# Reshaping a nanobody's interface with an invasin domain

The surface this nanobody covers is formed by strands from both ends of the target's sequence, together with nearby loops that carry acidic side chains. The target is an invasin domain 3-containing protein from Escherichia albertii, possibly a single domain of it.

Target sequence: MSLNSAITLDRTEYAAGELITVTVTLRDAQGNAVPDGAALLSGSSVTVEGADGPSGSWTGTDGTYTATWRAKTAGDDYHATLKL

Starting nanobody: EVQLLESGGGLVQPGGSLRLSCAASGRTFSIGIMGWFRQAPGKGREFVATIHTFIPNTYYGDSVKGRFTISRDNSKNTAYLQMNSLRAEDTAVYYCAAPDGHIAIHRGVDRYAYWGQGTQVTVSS

Modelled complex:
Amino acid sequence: MSLNSAITLDRTEYAAGELITVTVTLRDAQGNAVPDGAALLSGSSVTVEGADGPSGSWTGTDGTYTATWRAKTAGDDYHATLKL
Amino acid sequence: EVQLLESGGGLVQPGGSLRLSCAASGRTFSIGIMGWFRQAPGKGREFVATIHTFIPNTYYGDSVKGRFTISRDNSKNTAYLQMNSLRAEDTAVYYCAAPDGHIAIHRGVDRYAYWGQGTQVTVSS
């Protein structure tokens, strides 16, 4: 599956212990929402360096899904990657 | 496997405007974000702006917020940086950059795998 996907964080800077909300938008090559993306993301790698998580399951519908991590230290250099 | 080519730099007076372009070629379907960085003489590379390929998300460095606008034309695999109200401190080599794959918007140079050769912007009276 070729995906036109994106990953975002809710803030650019976090205090130690602050929740990091990660949003993944999953689109197919034609731009359509991937409908079962929470299951797909649970079976794939989303990483947030320097954070503990995910704190729970991915939730969402219609190609937009969220999960939370917790920042271990204060910083503005948190990095998230999506690998499918 | 991705090549990035900047253009549009030049000499401009304070208060002037320039528009930079970054054309991507090669295996461009794997690029999730494009970004601009700049490097003034004797300094490290400074984050300027990023734009996501497939959603309307943009992010700007504090020093350029309100003066610079990043945009993208996916049909041309090209990102643009419109620079208005230019100041002497904007003088730098401007580089465009892209990661290998999908990352969140990020200010760190180490997260970007592909870099152009740079285009010089000089703001001088």

All structures and binding effects here are computed predictions that experiments would have to confirm. Numbering runs sequentially along each chain, without an antibody scheme, and residues are the binder's unless marked as the target's. Each mutant is compared with the parent sequence, the best design up to that point.

## I55A, H106Y and R107Y

In CDR2, I55 rests on target A6 and T25. In CDR3, H106 touches target H79 and hydrogen-bonds to target D77, while R107 forms a salt bridge with target D76. The mutant ranks lower and has no reliable pose. Lost charge pairing may contribute, but the swaps cannot be separated.

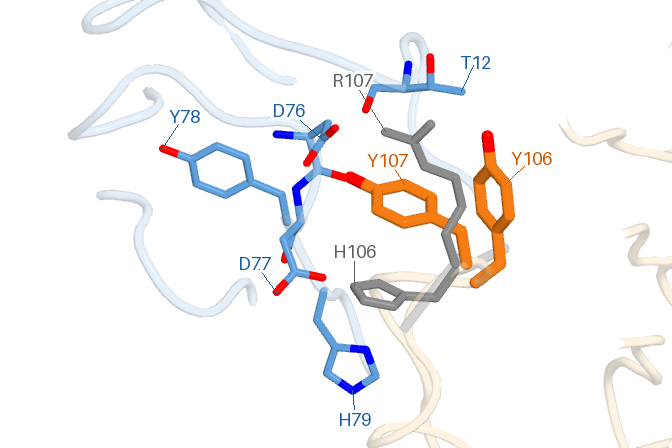
H106Y and R107Y are overlaid on the parent pose near target D76, D77 and H79, with old side chains gray, new ones orange and target residues blue. Throughout, dashed lines are the polar contacts of just the one model drawn; the text goes by what most predictions agree on, which may be fewer bonds.

## F54L, Y59E and R111H

F54 lies against target N4, Y59 grazes target T12, and R111 pairs with target E49 and hydrogen-bonds to target H79. Predicted binding is reduced. The placement is too uncertain to show which swap matters.

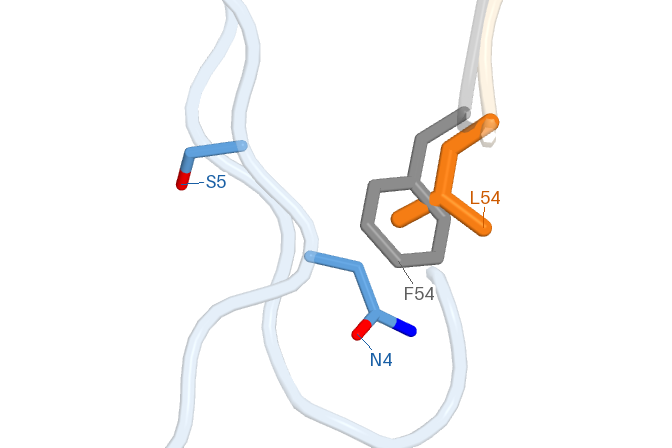
F54L is overlaid on the parent pose beside target N4 and S5.

## I55H, H102N and R111T

Alongside I55 and R111, this mutant alters H102, which touches target S5 and L82 and hydrogen-bonds to their backbones. It is inferior by the score, with no dependable pose to explain why.

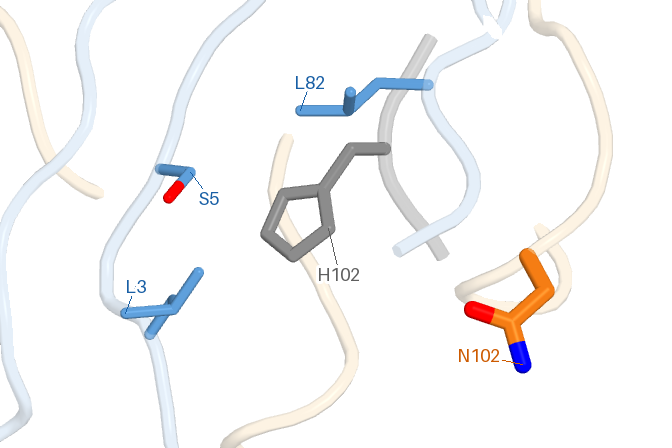
H102N is overlaid on the parent pose near target S5 and L82.

## N57D, I103A and I105F

N57 brushes target T8, I103 leans on target T81, and I105 has no lasting contact. These swaps are expected to hurt. The mutant cannot be placed confidently, though trimming I103 could remove useful packing.

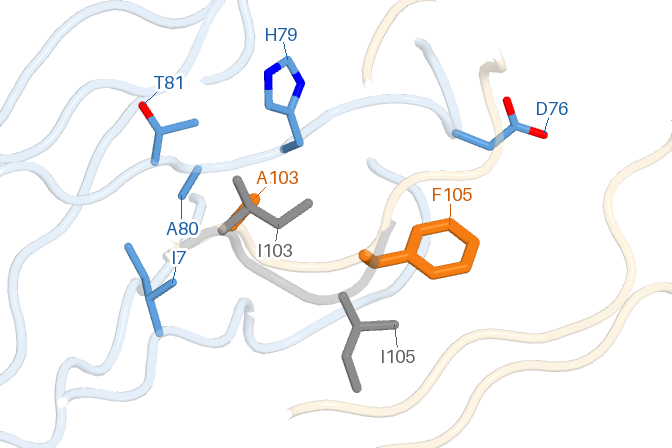
I103A and I105F appear with target I7, H79, A80 and T81.

## H106S and R107S

Serines replace the residues that engage target D77, H79 and D76. The mutant ranks lower. Its pose is unresolved, but short, neutral side chains plausibly offer this acidic loop too little.

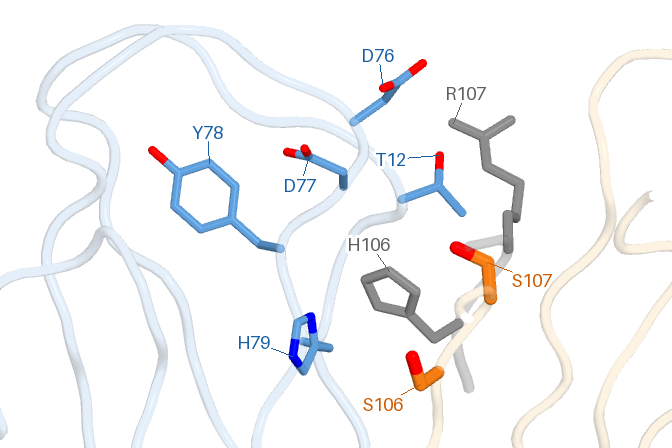
H106S and R107S are shown by target D76, D77 and H79.

## A104S

A104 sits against target T8 and L9 and shares a backbone hydrogen bond with target A80. Predicted binding is improved, and this mutant becomes the parent sequence. Serine keeps that bond, adds another to the same residue's backbone, and touches target I7, T8 and A80. H106 loses its bond to the target D77 backbone. The likely benefit is a hydroxyl small enough to fit beside the paired backbones.

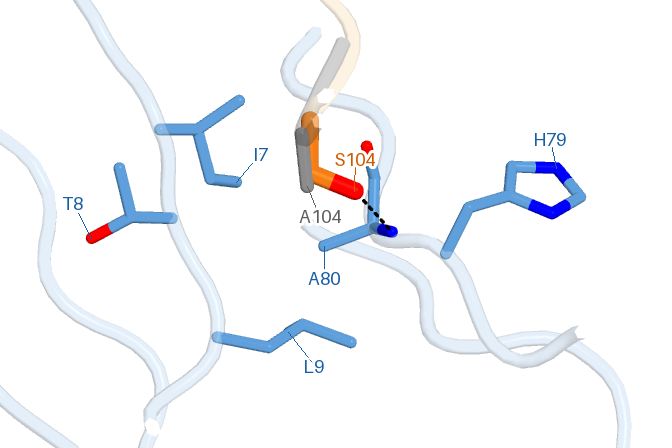
A104S is shown among target I7, T8, L9 and A80.

## F54E and I103L

F54 covers target N4, while I103 now only skims target I7, A80 and T81. The mutant ranks far lower, and no trustworthy pose emerges. Trading an aromatic face for a charge may be costly, but the leucine could also be responsible.

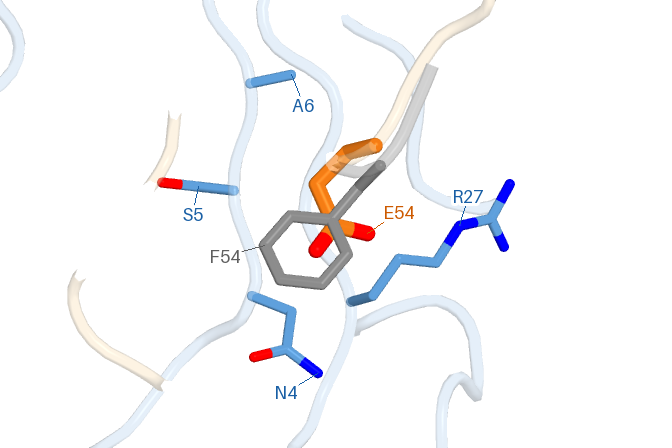
F54E is overlaid on the parent pose near target N4, S5 and A6.

## H52Y and R107K

H52 contacts target T8, and R107 pairs with target D76. This mutant is superior by the score, so both swaps carry forward. Y52 extends over target A6, I7 and T8 and hydrogen-bonds to the I7 backbone, while K107 preserves the salt bridge. Tyrosine's longer reach is a plausible explanation, although neither swap is tested alone.

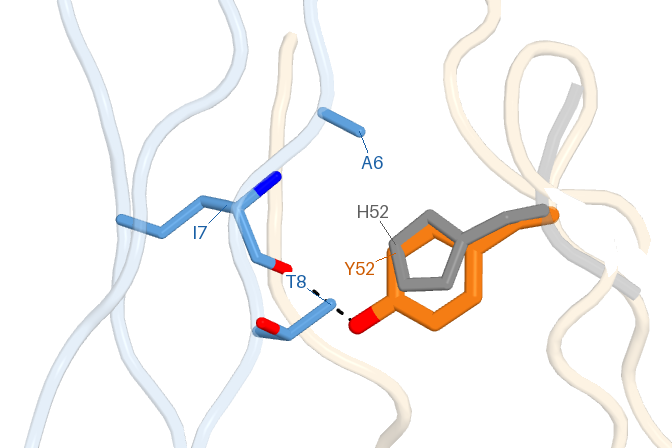
H52Y is shown beside target A6, I7 and T8.

## F29W and S104V

F29, in CDR1, just reaches target S2, and S104 bonds to the backbone of target A80. Predicted binding is sharply reduced, with no settled pose. Valine lacks the hydroxyl and may crowd the strand, though the bulky tryptophan cannot be ruled out.

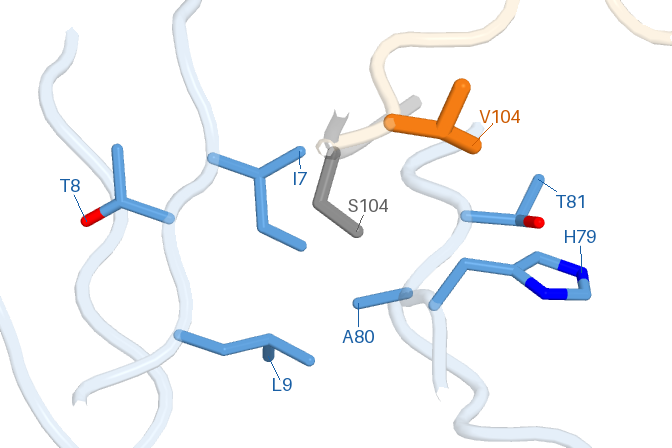
S104V appears with target I7, T8 and A80.

## H102I, H106A and G108R

H102 engages target S5 and L82, H106 now rests only on target H79, and G108 makes no persistent contact. The mutant ranks higher and becomes the parent sequence. I102 gives up the hydrogen bond to target S5 but keeps the backbone bond to target L82 and packs against target S5, A6 and L82. R108 forms a salt bridge with target D77. A106 has no stable contact, and Y52 stops packing against target I7. Nonpolar packing and the new charge pair may each contribute.

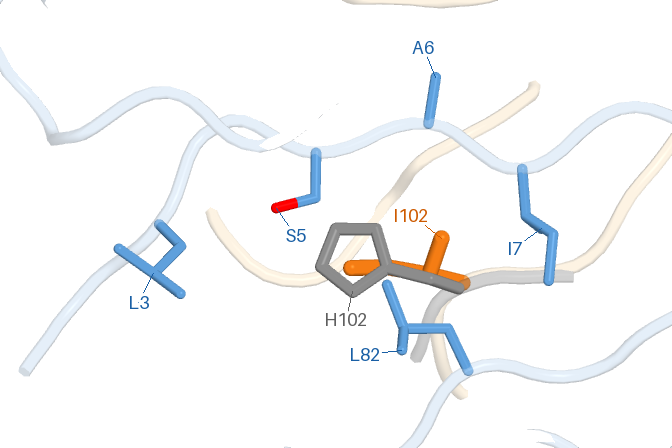
H102I is shown near target S5, A6 and L82.

## I103P

I103 lies across target H79 and T81. Proline here is expected to hurt. It retains only the target H79 contact, while I55 leaves target T25 and R111 loses its hydrogen bond to target H79. Its rigid ring probably suits this strand-pairing stretch poorly.

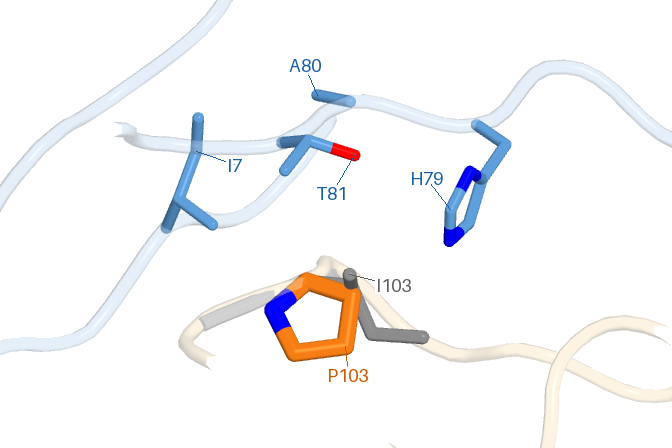
I103P appears with target H79, A80 and T81.

## I55V, Y59P and S104R

I55 touches target A6 and T25, Y59 rests on target T12, and S104 nestles against target I7 and A80. The mutant is far inferior by the score and lacks a credible pose. Arginine may be too large for its site, but any of the swaps could contribute.

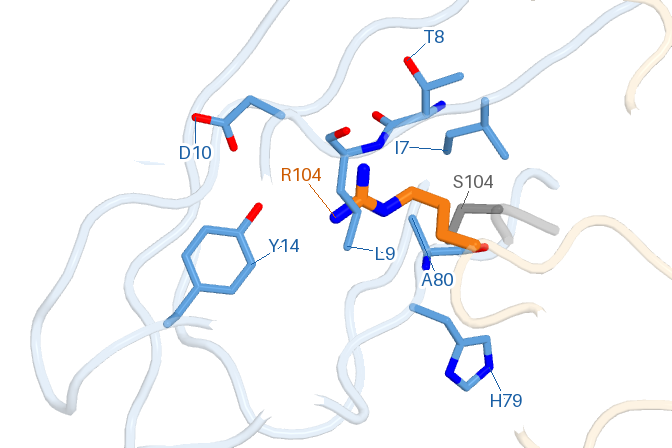
S104R is overlaid on the parent pose near target I7, T8 and A80.

## R108L

R108 both touches target D77 and pairs with its charge. Predicted binding is essentially unchanged, and the parent sequence stays. Leucine keeps the packing without the salt bridge, and Y52 regains target I7. The charge therefore seems dispensable in this setting.

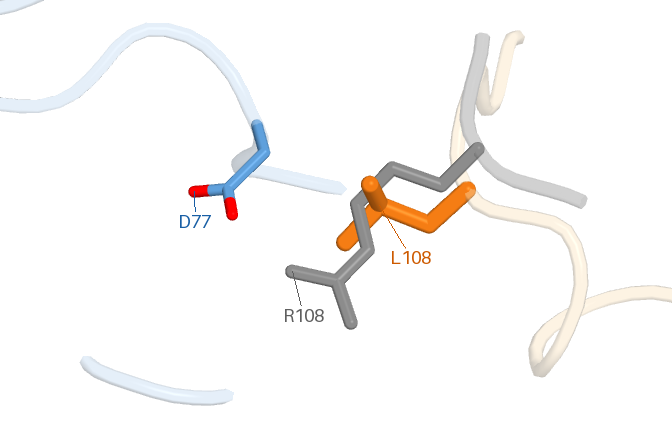
R108L is shown beside target D77.

## I55L and Y59N

I55 packs against target A6 and T25, and Y59 against target T12. The mutant ranks lower. L55 only grazes target A6 and T8, N59 scarcely reaches target T12, and I102 leaves target S5. R108 switches from target D77 to E49, while K107 gains contact with target D77. Looser CDR2 packing is a likely cause.

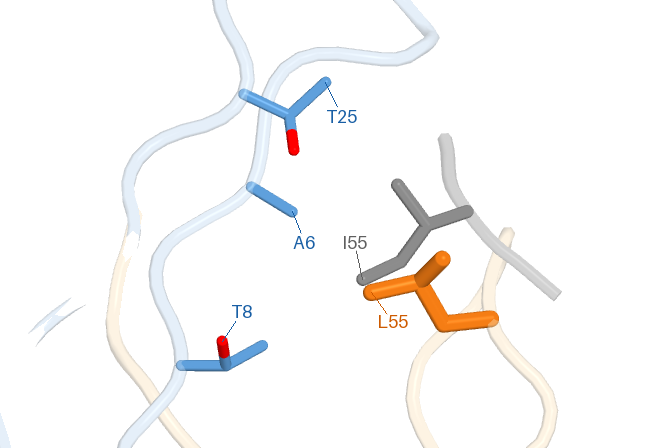
I55L appears with target A6, T8 and T25.

## I55M

This time I55, on target A6 and T25, changes alone. Predicted binding is reduced. Methionine touches target A6 and T8 instead, and its flexible chain may fit less snugly than compact isoleucine.

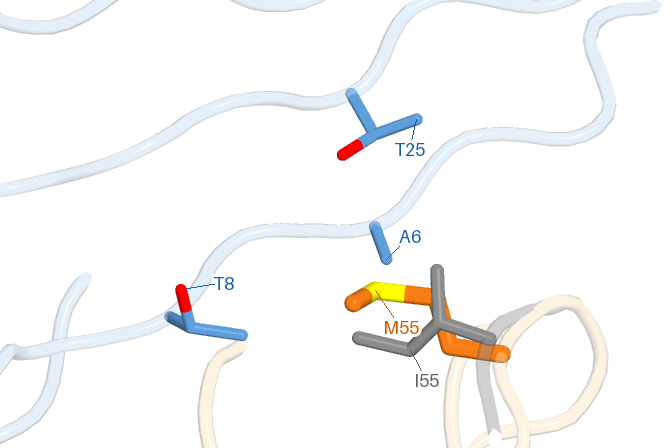
I55M is shown near target A6, T8 and T25.

## R108I

Isoleucine replaces the arginine paired with target D77. The mutant ranks much lower and has no reliable pose. Since leucine is tolerated, lost charge is an unlikely explanation. Branching close to the backbone may strain the loop at this former glycine position.

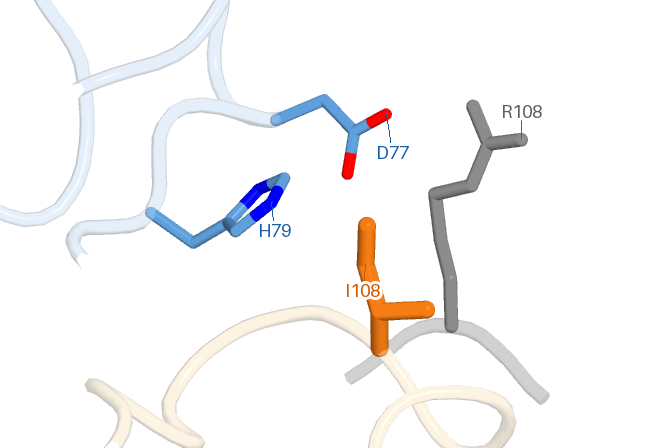
R108I appears with target D77 and H79.

## I55F

An aromatic ring replaces the isoleucine on target A6 and T25. The result is inferior by the score. F55 keeps both contacts and adds target T8, while F29 reaches target L3. The contacts do not explain the decline.

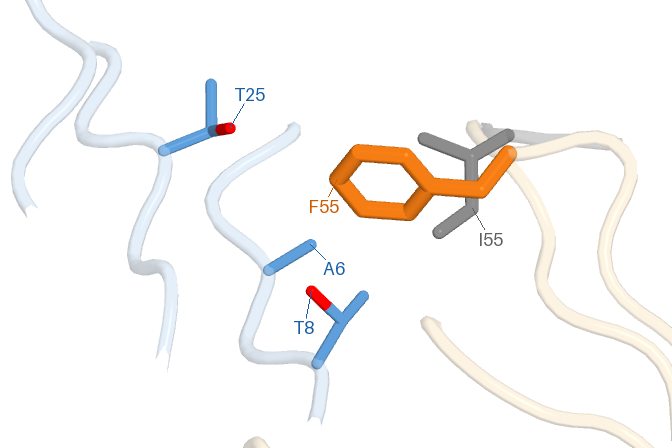
I55F is shown by target A6, T8 and T25, with the old binder laid onto the new pose.

## R111A

R111 forms salt bridges with target E49 and D77, and both touches and hydrogen-bonds to target H79. Predicted binding is improved, giving a new parent sequence. Alanine keeps only the packing on target H79, and R108 takes up target E49. I55 leaves target T25, and I102 leaves target S5. Perhaps the neighboring arginines were competing for the same acidic patch.

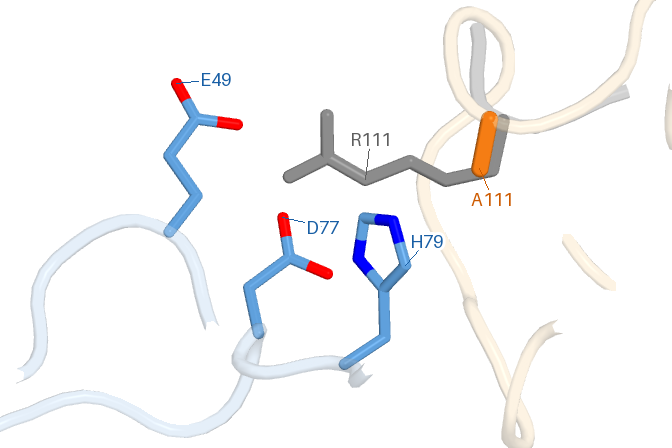
R111A appears with target E49, D77 and H79.

## S104D

S104 touches target I7 and T8 and bonds to the target A80 backbone. The swap is expected to hurt substantially. Aspartate keeps those bonds and touches target I7, L9 and H79. Some contacts appear elsewhere, but Y59 leaves target T12, A111 leaves target H79, and K107 loses its bond to the target D76 backbone. Confining a negative charge beside nonpolar residues is probably costly.

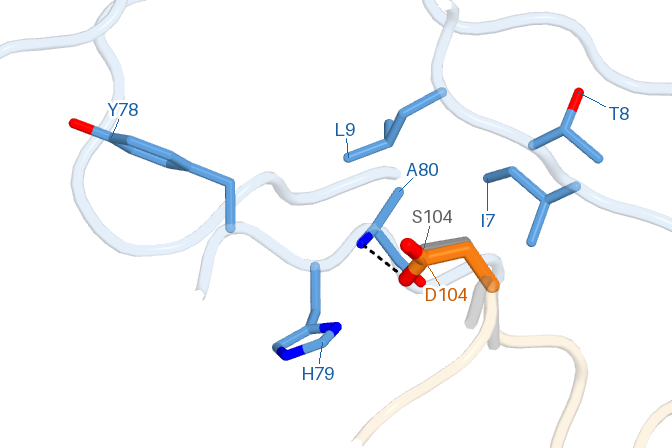
S104D is shown among target I7, L9, H79 and A80.

## The resulting design

The best design carries H52Y, H102I, A104S, H106A, R107K, G108R and R111A. It ranks far higher than the start, and its interface is predicted with confidence.

Final nanobody: EVQLLESGGGLVQPGGSLRLSCAASGRTFSIGIMGWFRQAPGKGREFVATIYTFIPNTYYGDSVKGRFTISRDNSKNTAYLQMNSLRAEDTAVYYCAAPDGIISIAKRVDAYAYWGQGTQVTVSS

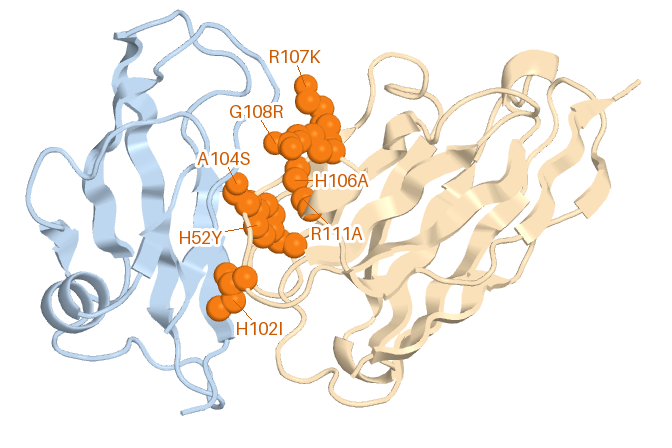
The whole complex shows the target in pale blue and the binder in pale orange, with side chains changed from the start as orange spheres.

## What this target wants from a binder

The predictions favor a CDR3 that pairs backbone to backbone with target A80 and L82 through positions 104 and 102. Position 104 suits small, neutral serine. Aspartate does poorly, as do mutants containing valine or arginine there. Isoleucine at 102 covers target A6, I7 and L82, though it arrives with other swaps. At 103, isoleucine on target T81 is preferred to proline.

In CDR2, the favored design has tyrosine at 52 against target A6 to T8, and retains F54 on target N4 and Y59 on target T12. Compact isoleucine at 55, on target A6, outranks both methionine and phenylalanine.

At the acidic loops, K107 pairs with target D76 and R108 with target E49, while alanines at 106 and 111 rest on target H79. Leucine is tolerated at 108 while R111 is present, but isoleucine is strongly disfavored. More positive charge is not automatically an advantage: with R108 in place, the predictions favor alanine over arginine at 111.